User: How can a small helical binder cover a surface that mixes methionines and tyrosines with polar groups and charged arginines? The target is a serine/threonine-protein phosphatase from Parabasalia.

Target: MNDGDLKKFIGILEKGEKIPESDVVMLLTMIMQELYSESNVLLLDSPIVIVGDIHGQLDDMLYMFEVAGDNPEQKYLFMGDFVDRGYHSLNTFLLLVAKKLLYRGKYYLLRGNHESRQVSQMYGFYNECLMLYGNAGIWTLCNDVFDLLPMAAIIDNEVFSVHGGLSPELPLIEQINSINRQNELGSTGPLGDLCWSDPDTIQFWRQNQRGAGYIFGEDQTKEFLHTNGLSLITRSHQLVMEGCKWYFDNQLITVWSAPNYGYRSGNIASVMKYGFDPAEMRKLIFFDPAKNRITPTEENKVSNYFA

Starting minibinder: MKKEEKIKIVKAFGKNDELRLEFIIKMYESGGFSKEEFIEELKEFLDQYPYFMKLLIKLLKED

Co-folded model of the target and the binder:
């Protein structure tokens, strides 16, 4: 598969159209080869755009690329949750796979809690793949890819990027790298914690009421940053109406990248352009939902629920 | 598509909807979802159902 083939697939995927099953299998097989060479914690350099949850909102992700000033040399770090809840999970994920294969060294994809069999079976991705291809084979292969997604990234030896948050079992970066990540994301265990944990105003670790991961506070955040020689945690995982939320004297930020989440929440979204301007290393770009949509229209949605 | 394959797909769709509802209920019972989160999860499920049903019907009409 050459660059011309990848550009063709990108064009089809951006329109929300289905590509042949054999070509999906080829894309997923190729990305697995790339992911095998990536460490559990990626070491990255700015400038880079840091992106939160997308959840299959393909039109909004395409708009995000526009407002971020996209070009072939721009780097992106996606903090996971590409699938579920929205209606174009497969095209969203495959578009990022194709872009990662075409623009080598520019696209980095972290695992979110939705990149798992347990969650993606329930929240739309399984049903989408089943309805598109008449079988669960693509969903199964996607989950094999998800098992290989990196767990976190360090940018400029300053920023720790992760989908959810911290784990009491992982005080040191090298402990993350010592674990074999090629597994289903469990509801327990240290790698699951990275995808499920949430920040809050508490003194000690607390089991997360989500049923997986932990709630962690300012002390845990400060200790992690200090011990590992870092200054910022970026994460996503929780809807924030303003598109971002700062915690703990700007030591942690939630970046949320799905505007009008679920096509109903009314929130705005953001991404962080990190390191593009030395005078403003942590610049947030905010955006509203895309105007052109390939998802179900408001008329279609209203008609179905009030009939 | 053969009759047997169509039936299998319909059964899989129904089973996955059941799993989602069971999970939503379990999370509310355990305190994992607030009342507001529980209601929003149910609204999201209801919003998505017609979309997936339309896709299913389109698939079932294929030969």
């Amino acid at each position: 598969m050459n660059d011309g083939d990848l550009k063709k697939f990108i064009g089809i995927l951006e329109k929300g159209e289905k590509i042949p099953e054999s070509d999906v299998v080829m894309l997923l097989t190729m990305i697995m080869q790339e992911l095998y060479s990536e460490s559990n914690v990626l070491l990255l350099d700015s400038p880079i755009v840091i992106v939160g949850d997308i959840h299959g909102q393909l039109d909004d992700m395409l708009y995000m690329f526009e407002v971020a000033g996209d070009n072939p040399e721009q780097k992106y770090l996606f903090m996971g949750d590409f699938v579920d809840r929205g209606y174009h999970s497969l095209n969203t994920f495959l578009l990022l796979v194709a872009k990662k294969l075409l623009y080598r060294g520019k696209y980095y994809l972290l695992r979110g809690n939705h990149e798992s069999r347990q969650v993606s079976q329930m929240y739309g991705f399984y049903n989408e793949c089943l309805m598109l291809y008449g079988n669960a084979g693509i969903w199964t292969l996607c989950n094999d890819v998800f098992d290989l997604l990196p767990m976190a990234a360090i940018i400029d030896n300053e920023v720790f990027s992760v989908h959810g948050g911290l784990s009491p079992e992982l005080p040191l970066i090298e402990q993350i790298n010592s674990i074999n990540r090629q597994n289903e994301l469990g509801s327990t265990g240290p790698l699951g914690d990275l995808c499920w944990s949430d920040p809050d105003t508490i003194q000690f670790w607390r089991q997360n009421q989500r049923g997986a991961g932990y709630i962690f506070g300012e002390d845990q955040t400060k200790e992690f940053l200090h011990t590992n020689g870092l200054s910022l945690i970026t994460r996503s995982h929780q809807l924030v109406m303003e598109g971002c939320k700062w915690y703990f004297d700007n030591q942690l930020i939630t970046v949320w990248s799905a505007p009008n989440y679920g096509y109903r929440s009314g929130n705005i979204a953001s991404v962080m352009k990190y390191g593009f301007d030395p005078a403003e290393m942590r610049k947030l770009i905010f955006f509203d939902p895309a105007k052109n949509r390939i998802t179900p229209t408001e008329e279609n949605k209203v008609s179905n629920y009030f009939a | 598509m053969k009759k047997e394959e169509k039936i299998k797909i319909v059964k899989a769709f129904g089973k996955n909807d059941e799993l989602r509802l069971e999970f939503i209920i379990k999370m509310y019972e355990s305190g994992g979802f607030s009342k507001e989160e529980f209601i929003e999860e149910l609204k999201e499920f209801l919003d998505q159902y017609p979309y997936f049903m339309k896709l299913l019907i389109k698939l079932l009409k294929e030969d």

Expert: It has to bury greasy side chains while giving polar groups partners. All structures and binding effects here are computed, not measured. Residues numbered above 63 are the target's, and the rest are the binder's unless stated. Each mutant is built on the best design so far, the template, and compared with it.

User: F23 rests on M122 and Y123, F52 on G124, N127 and E128, and L59 on M131 and G134. Classify F23H+F52T+L59R as affinity-enhancing, affinity-reducing or neutral.

Expert: Strongly affinity-reducing, by prediction. No reliable binding pose emerges. Losing the ring at 52 or placing a charge beside M131 may be responsible.

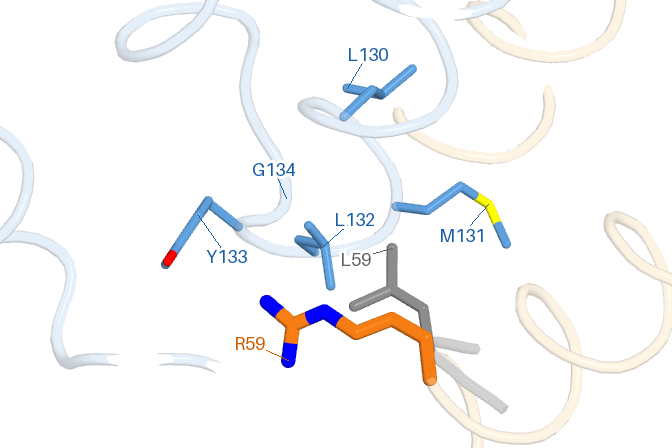
L59R near target M131 and G134, with the old side chain gray, the new one orange and target residues blue. The close-ups each come from a single predicted structure, whose polar contacts are dashed; a bond that most other predictions lack is treated as absent in the text.

User: N16 hydrogen-bonds to Q121 and N127 and lies against Y126. Does N16S lose affinity?

Expert: No, it gains predicted affinity and becomes the template. Serine bonds to N127 and the Q121 backbone and still touches Y126, which A12 now reaches too. The shorter side chain probably lets the first helix settle closer.

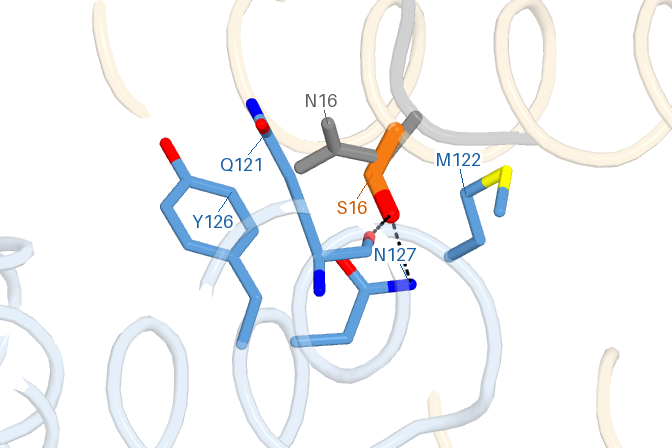
N16S beside target Q121, Y126 and N127.

User: A12 touches Y126, F13 touches N127 and M131, E40 pairs with R264, and Q48 bonds to the R85 backbone. Is A12G+F13L+E40K+Q48L likely to strengthen binding?

Expert: No, it is predicted to weaken it. G12 only grazes the target, L13 leaves M131, and the salt bridges from 40 and E41 disappear. L48 lies against Y87, Y123 and G124, but its side chain cannot hydrogen-bond. Any of these losses could matter.

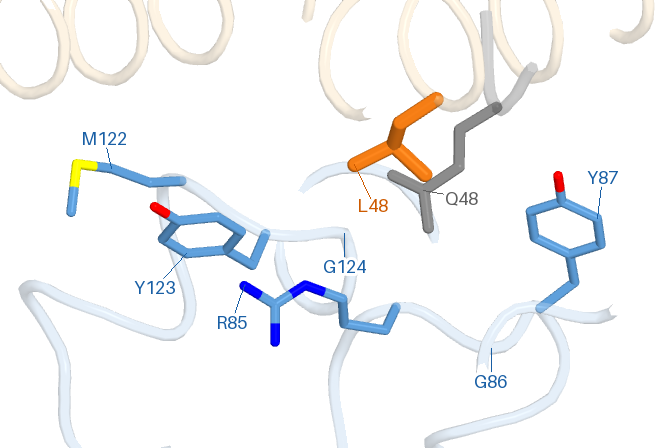
Q48L among target R85, Y87, Y123 and G124.

User: L19 covers Q121 and M122, Y49 has no stable contact, and F52 sits on G124, N127 and E128. Is L19E+Y49E+F52H a downgrade from the template?

Expert: Yes, a large predicted downgrade, with no trustworthy pose. Making two hydrophobic contacts polar plausibly makes them costlier to bury.

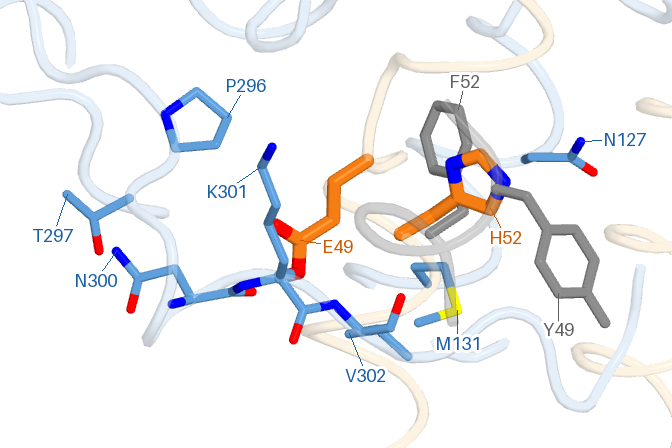
F52H and Y49E with target N127, M131, P296 and N300.

User: R20 lies on M122 and Y123 near the like-charged R85, I24 grazes Y123, and D47 engages Y87 and R264. Tell me whether R20Y+I24V+D47E affects binding.

Expert: It seems to: modelled binding weakens sharply. The binder cannot be placed with confidence, so no contacts explain why.

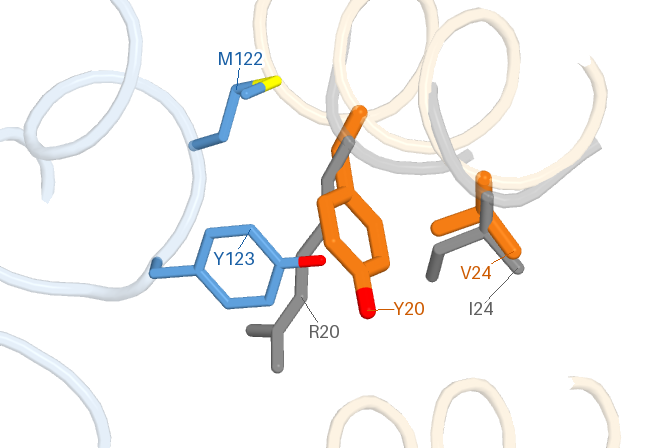
R20Y and I24V laid onto the template's pose, beside target M122 and Y123.

User: D17 grazes N127, E44 pairs with R85, and F52 covers G124, N127 and E128. How would you classify D17Q+E44D+F52Y?

Expert: As affinity-enhancing in the prediction, so all three carry forward. Q17 still grazes N127 and D44 keeps the salt bridge. Y52 adds contact with Y87 and a hydrogen bond to the G124 backbone, while Q48 gains one to the Y123 backbone. The new hydroxyl may help, though its effect is not isolated.

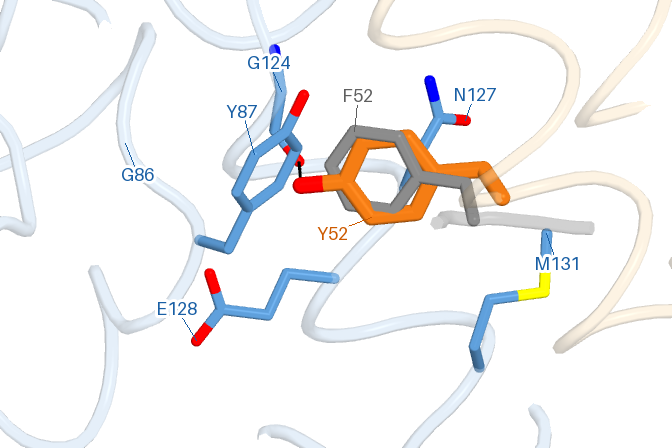
F52Y among target Y87, G124, N127 and E128.

User: A12 leans on Y126. Does A12D cost affinity?

Expert: No, computed affinity rises, and this is the new template. Aspartate touches the same tyrosine, so the contacts leave the gain unexplained.

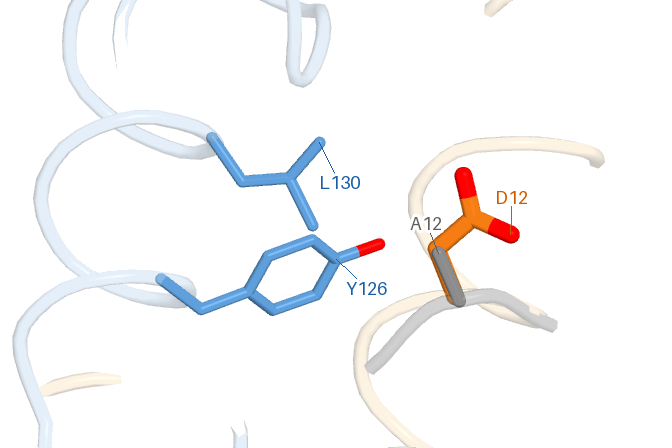
A12D beside target Y126 and L130.

User: E5 has no lasting contact, I9 meets L130 and G134, and F23 meets M122 and Y123. Is E5R+I9V+F23H likely to bind more tightly?

Expert: No, it is predicted to be about neutral, and the template stays. R5 skims G134, while V9 and H23 keep the old partners, suggesting some latitude at both positions.

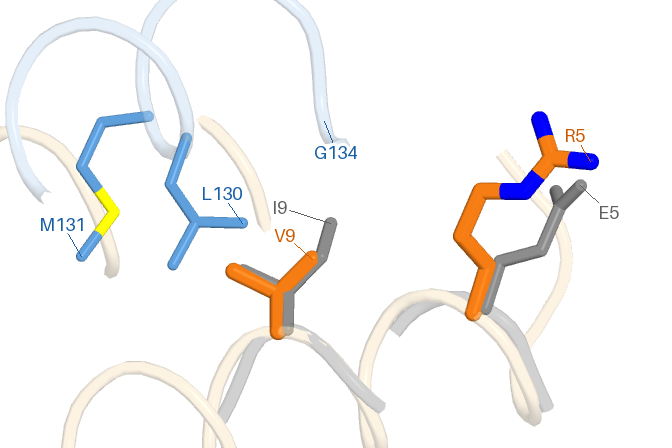
I9V and E5R near target L130, M131 and G134.

User: Q48 bonds to the backbones of R85 and Y123 and touches Y87. Should Q48P count as a downgrade?

Expert: Yes, a severe one in the model. Proline keeps only the Y87 contact, and Y52 loses its hold on Y87 and G124. Proline cannot replace the amide's hydrogen bonds and may also distort the second helix.

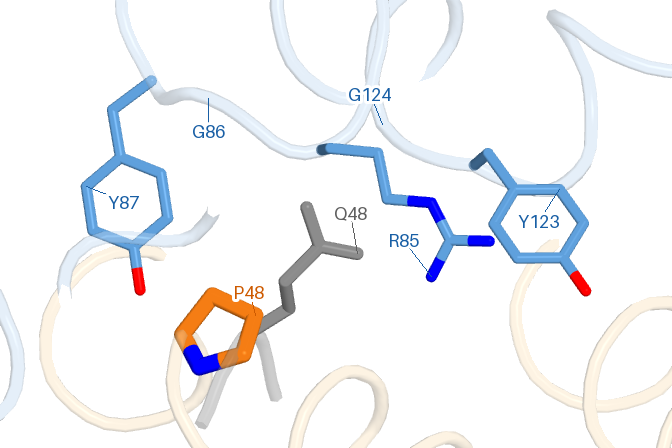
Q48P beside target R85, Y87 and Y123.

User: I9 touches L130 and G134, M27 touches R210, and E41 pairs with R85 and bonds to Y123. Does I9S+M27L+E41Q affect binding?

Expert: It appears to: predicted binding is far weaker. S9 and L27 scarcely reach the target, and Q41 keeps the Y123 bond but loses the salt bridge. Thinner packing and the missing charge may both contribute.

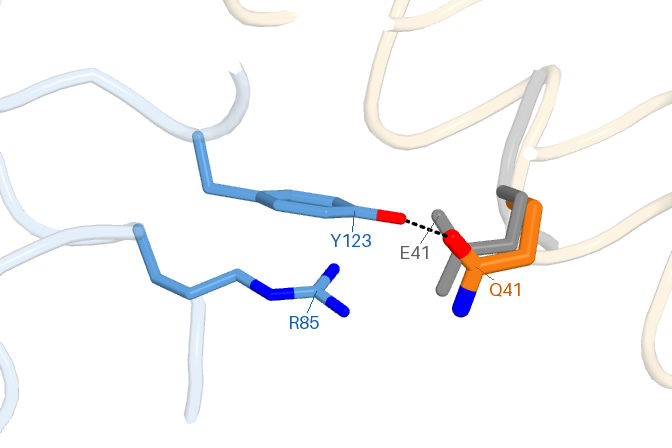
E41Q beside target R85 and Y123.

User: I9 meets L130, E41 pairs with R85, Y52 bonds to G124, and L56 covers M131. Classify I9L+E41L+Y52R+L56Y.

Expert: Strongly affinity-reducing, as computed. The binder adopts a different pose, with R52 pairing with D144, Y56 bonding to R117 and L41 grazing target Q33. Removing an acid and a central ring together probably undermines the original fit.

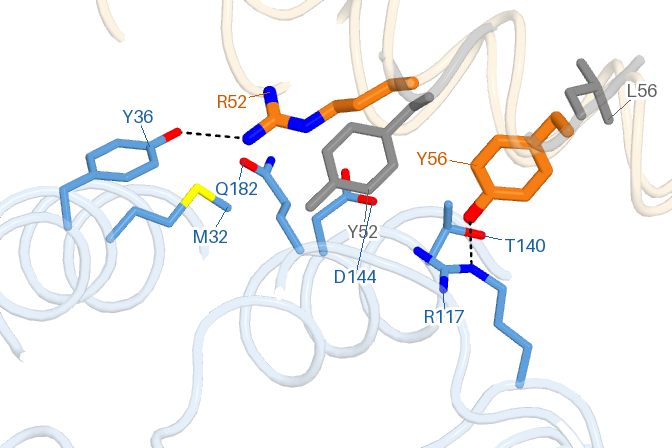
Y52R and L56Y near target R117, T140 and D144, with the old binder laid onto the new pose.

User: Q48 bridges the R85 and Y123 backbones. Does Q48R lose affinity?

Expert: Yes, predicted affinity falls steeply. Arginine keeps the bond to R85 but not Y123, Y52 loses packing against Y87 and G124, and S16 loses its Q121 bond. A longer, positive side chain beside R85 seems to unsettle the wider interface.

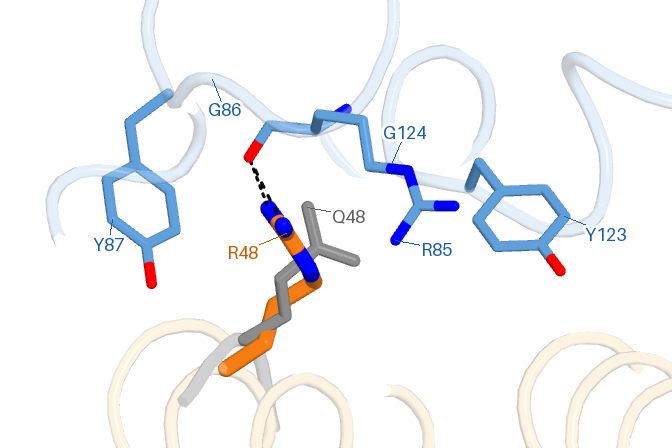
Q48R among target R85, Y87, Y123 and G124.

User: R20 covers M122 and Y123 near R85, E40 pairs with R264, and K43 grazes R264. Is R20E+E40R+K43E likely to strengthen binding?

Expert: No, it is expected to weaken it greatly. E20 touches only M122, R40 has no stable partner, and E43 merely skims R264. Neither new acid forms a salt bridge, so the one lost at 40 apparently goes uncompensated.

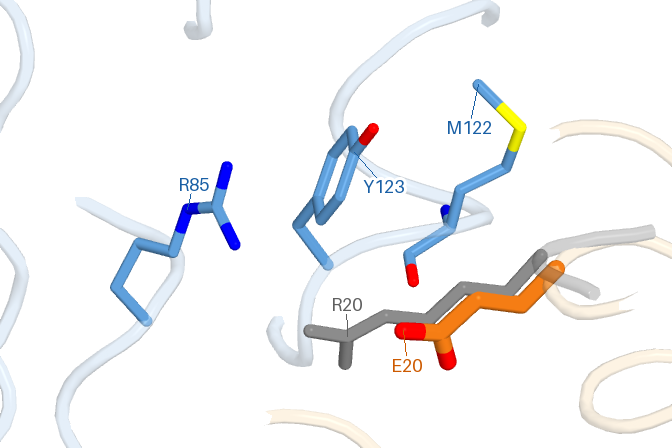
R20E near target R85, M122 and Y123.

User: M1 has no settled contact, F13 touches N127 and M131, D47 pairs with R264, and Y52 bonds to G124. Is M1H+F13L+D47G+Y52F a step down?

Expert: Yes, a predicted downgrade. L13 keeps both partners, but G47 loses the salt bridge, and F52 loses the G124 bond along with Y87 and E128. These losses are plausible causes, and glycine may also loosen the helix.

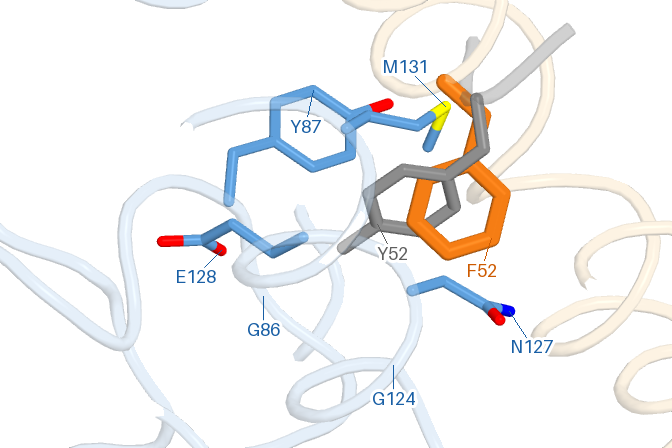
Y52F among target Y87, G124, N127 and M131.

User: I9 meets L130 and G134, F23 meets M122 and Y123, I24 grazes Y123, and L55 touches M131. Tell me whether I9L+F23H+I24L+L55Q changes binding.

Expert: It seems to: modelled binding improves, and all four join the template. Each keeps its partners. Elsewhere, D12 reaches L130, Q17 bonds to N127 and Y52 meets M131, while E41 loses its Y123 bond. A subtle reseating may explain the gain, but no single mutation can be credited.

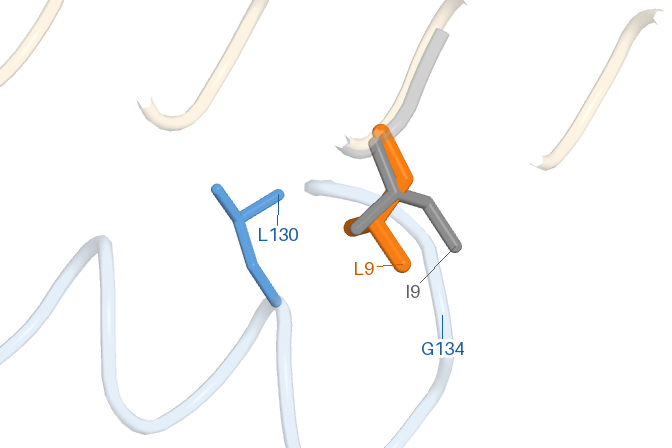
I9L beside target L130 and G134.

User: R20 still lies on M122 and Y123, close to R85. Is R20I enhancing, reducing or neutral?

Expert: Neutral for predicted affinity, so the template stays. I20 touches only M122, H23 gains a bond to Y123, and S16 and Q17 each lose a hydrogen bond. Relief of charge repulsion may be offset by the lost contacts.

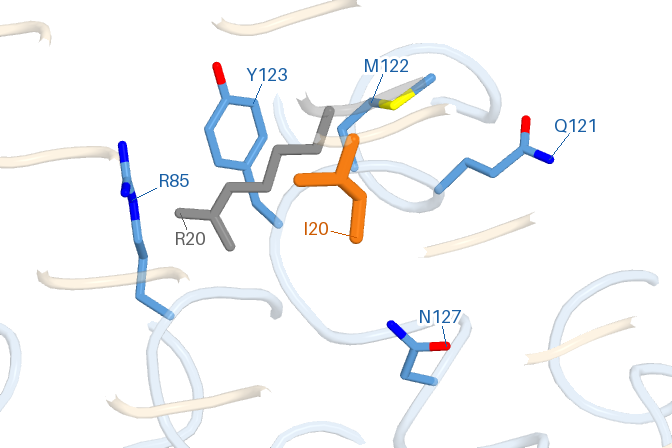
R20I near target R85, M122 and Y123.

User: Which design is best overall, and what does this target want?

Expert: The best carries I9L+D17Q+A12D+N16S+F23H+I24L+E44D+F52Y+L55Q. It is predicted to bind far better than the start, with a confidently modelled interface.

Final design: MKKEEKIKLVKDFGKSQELRLEHLIKMYESGGFSKEEFIEELKDFLDQYPYYMKQLIKLLKED

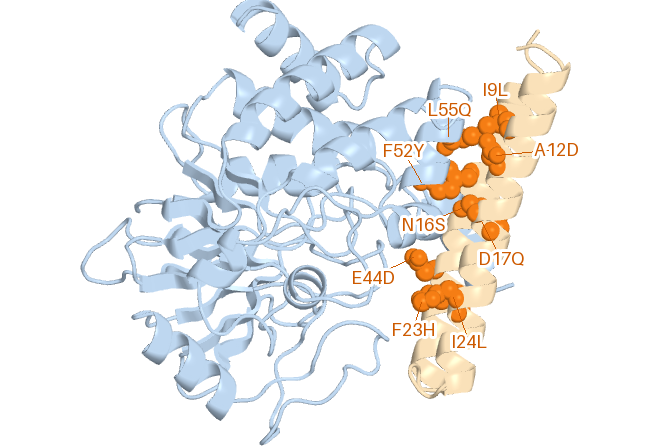
The final complex, with the target pale blue, the binder pale orange and side chains that differ from the start as orange spheres.

On the second helix, the predictions favor glutamine at 48 to bridge the R85 and Y123 backbones, and tyrosine at 52 against Y87, N127, E128 and M131. They favor acids at 41 and 44 facing R85, and at 47, perhaps also 40, facing R264. L56 and L59 cover M131, where glutamine is accepted at 55.

On the first helix, they favor a small hydrogen-bonding serine at 16, aspartate at 12 and an aliphatic side chain at 9 against L130. F13, L19 and M27 supply further packing, and either phenylalanine or histidine at 23 covers M122 and Y123.

The clearest things to avoid are proline and arginine at 48. Removing the ring at 52, putting a positive charge at 40 and neutralizing 41 or 47 also look unfavorable, though that evidence comes only from combined mutations.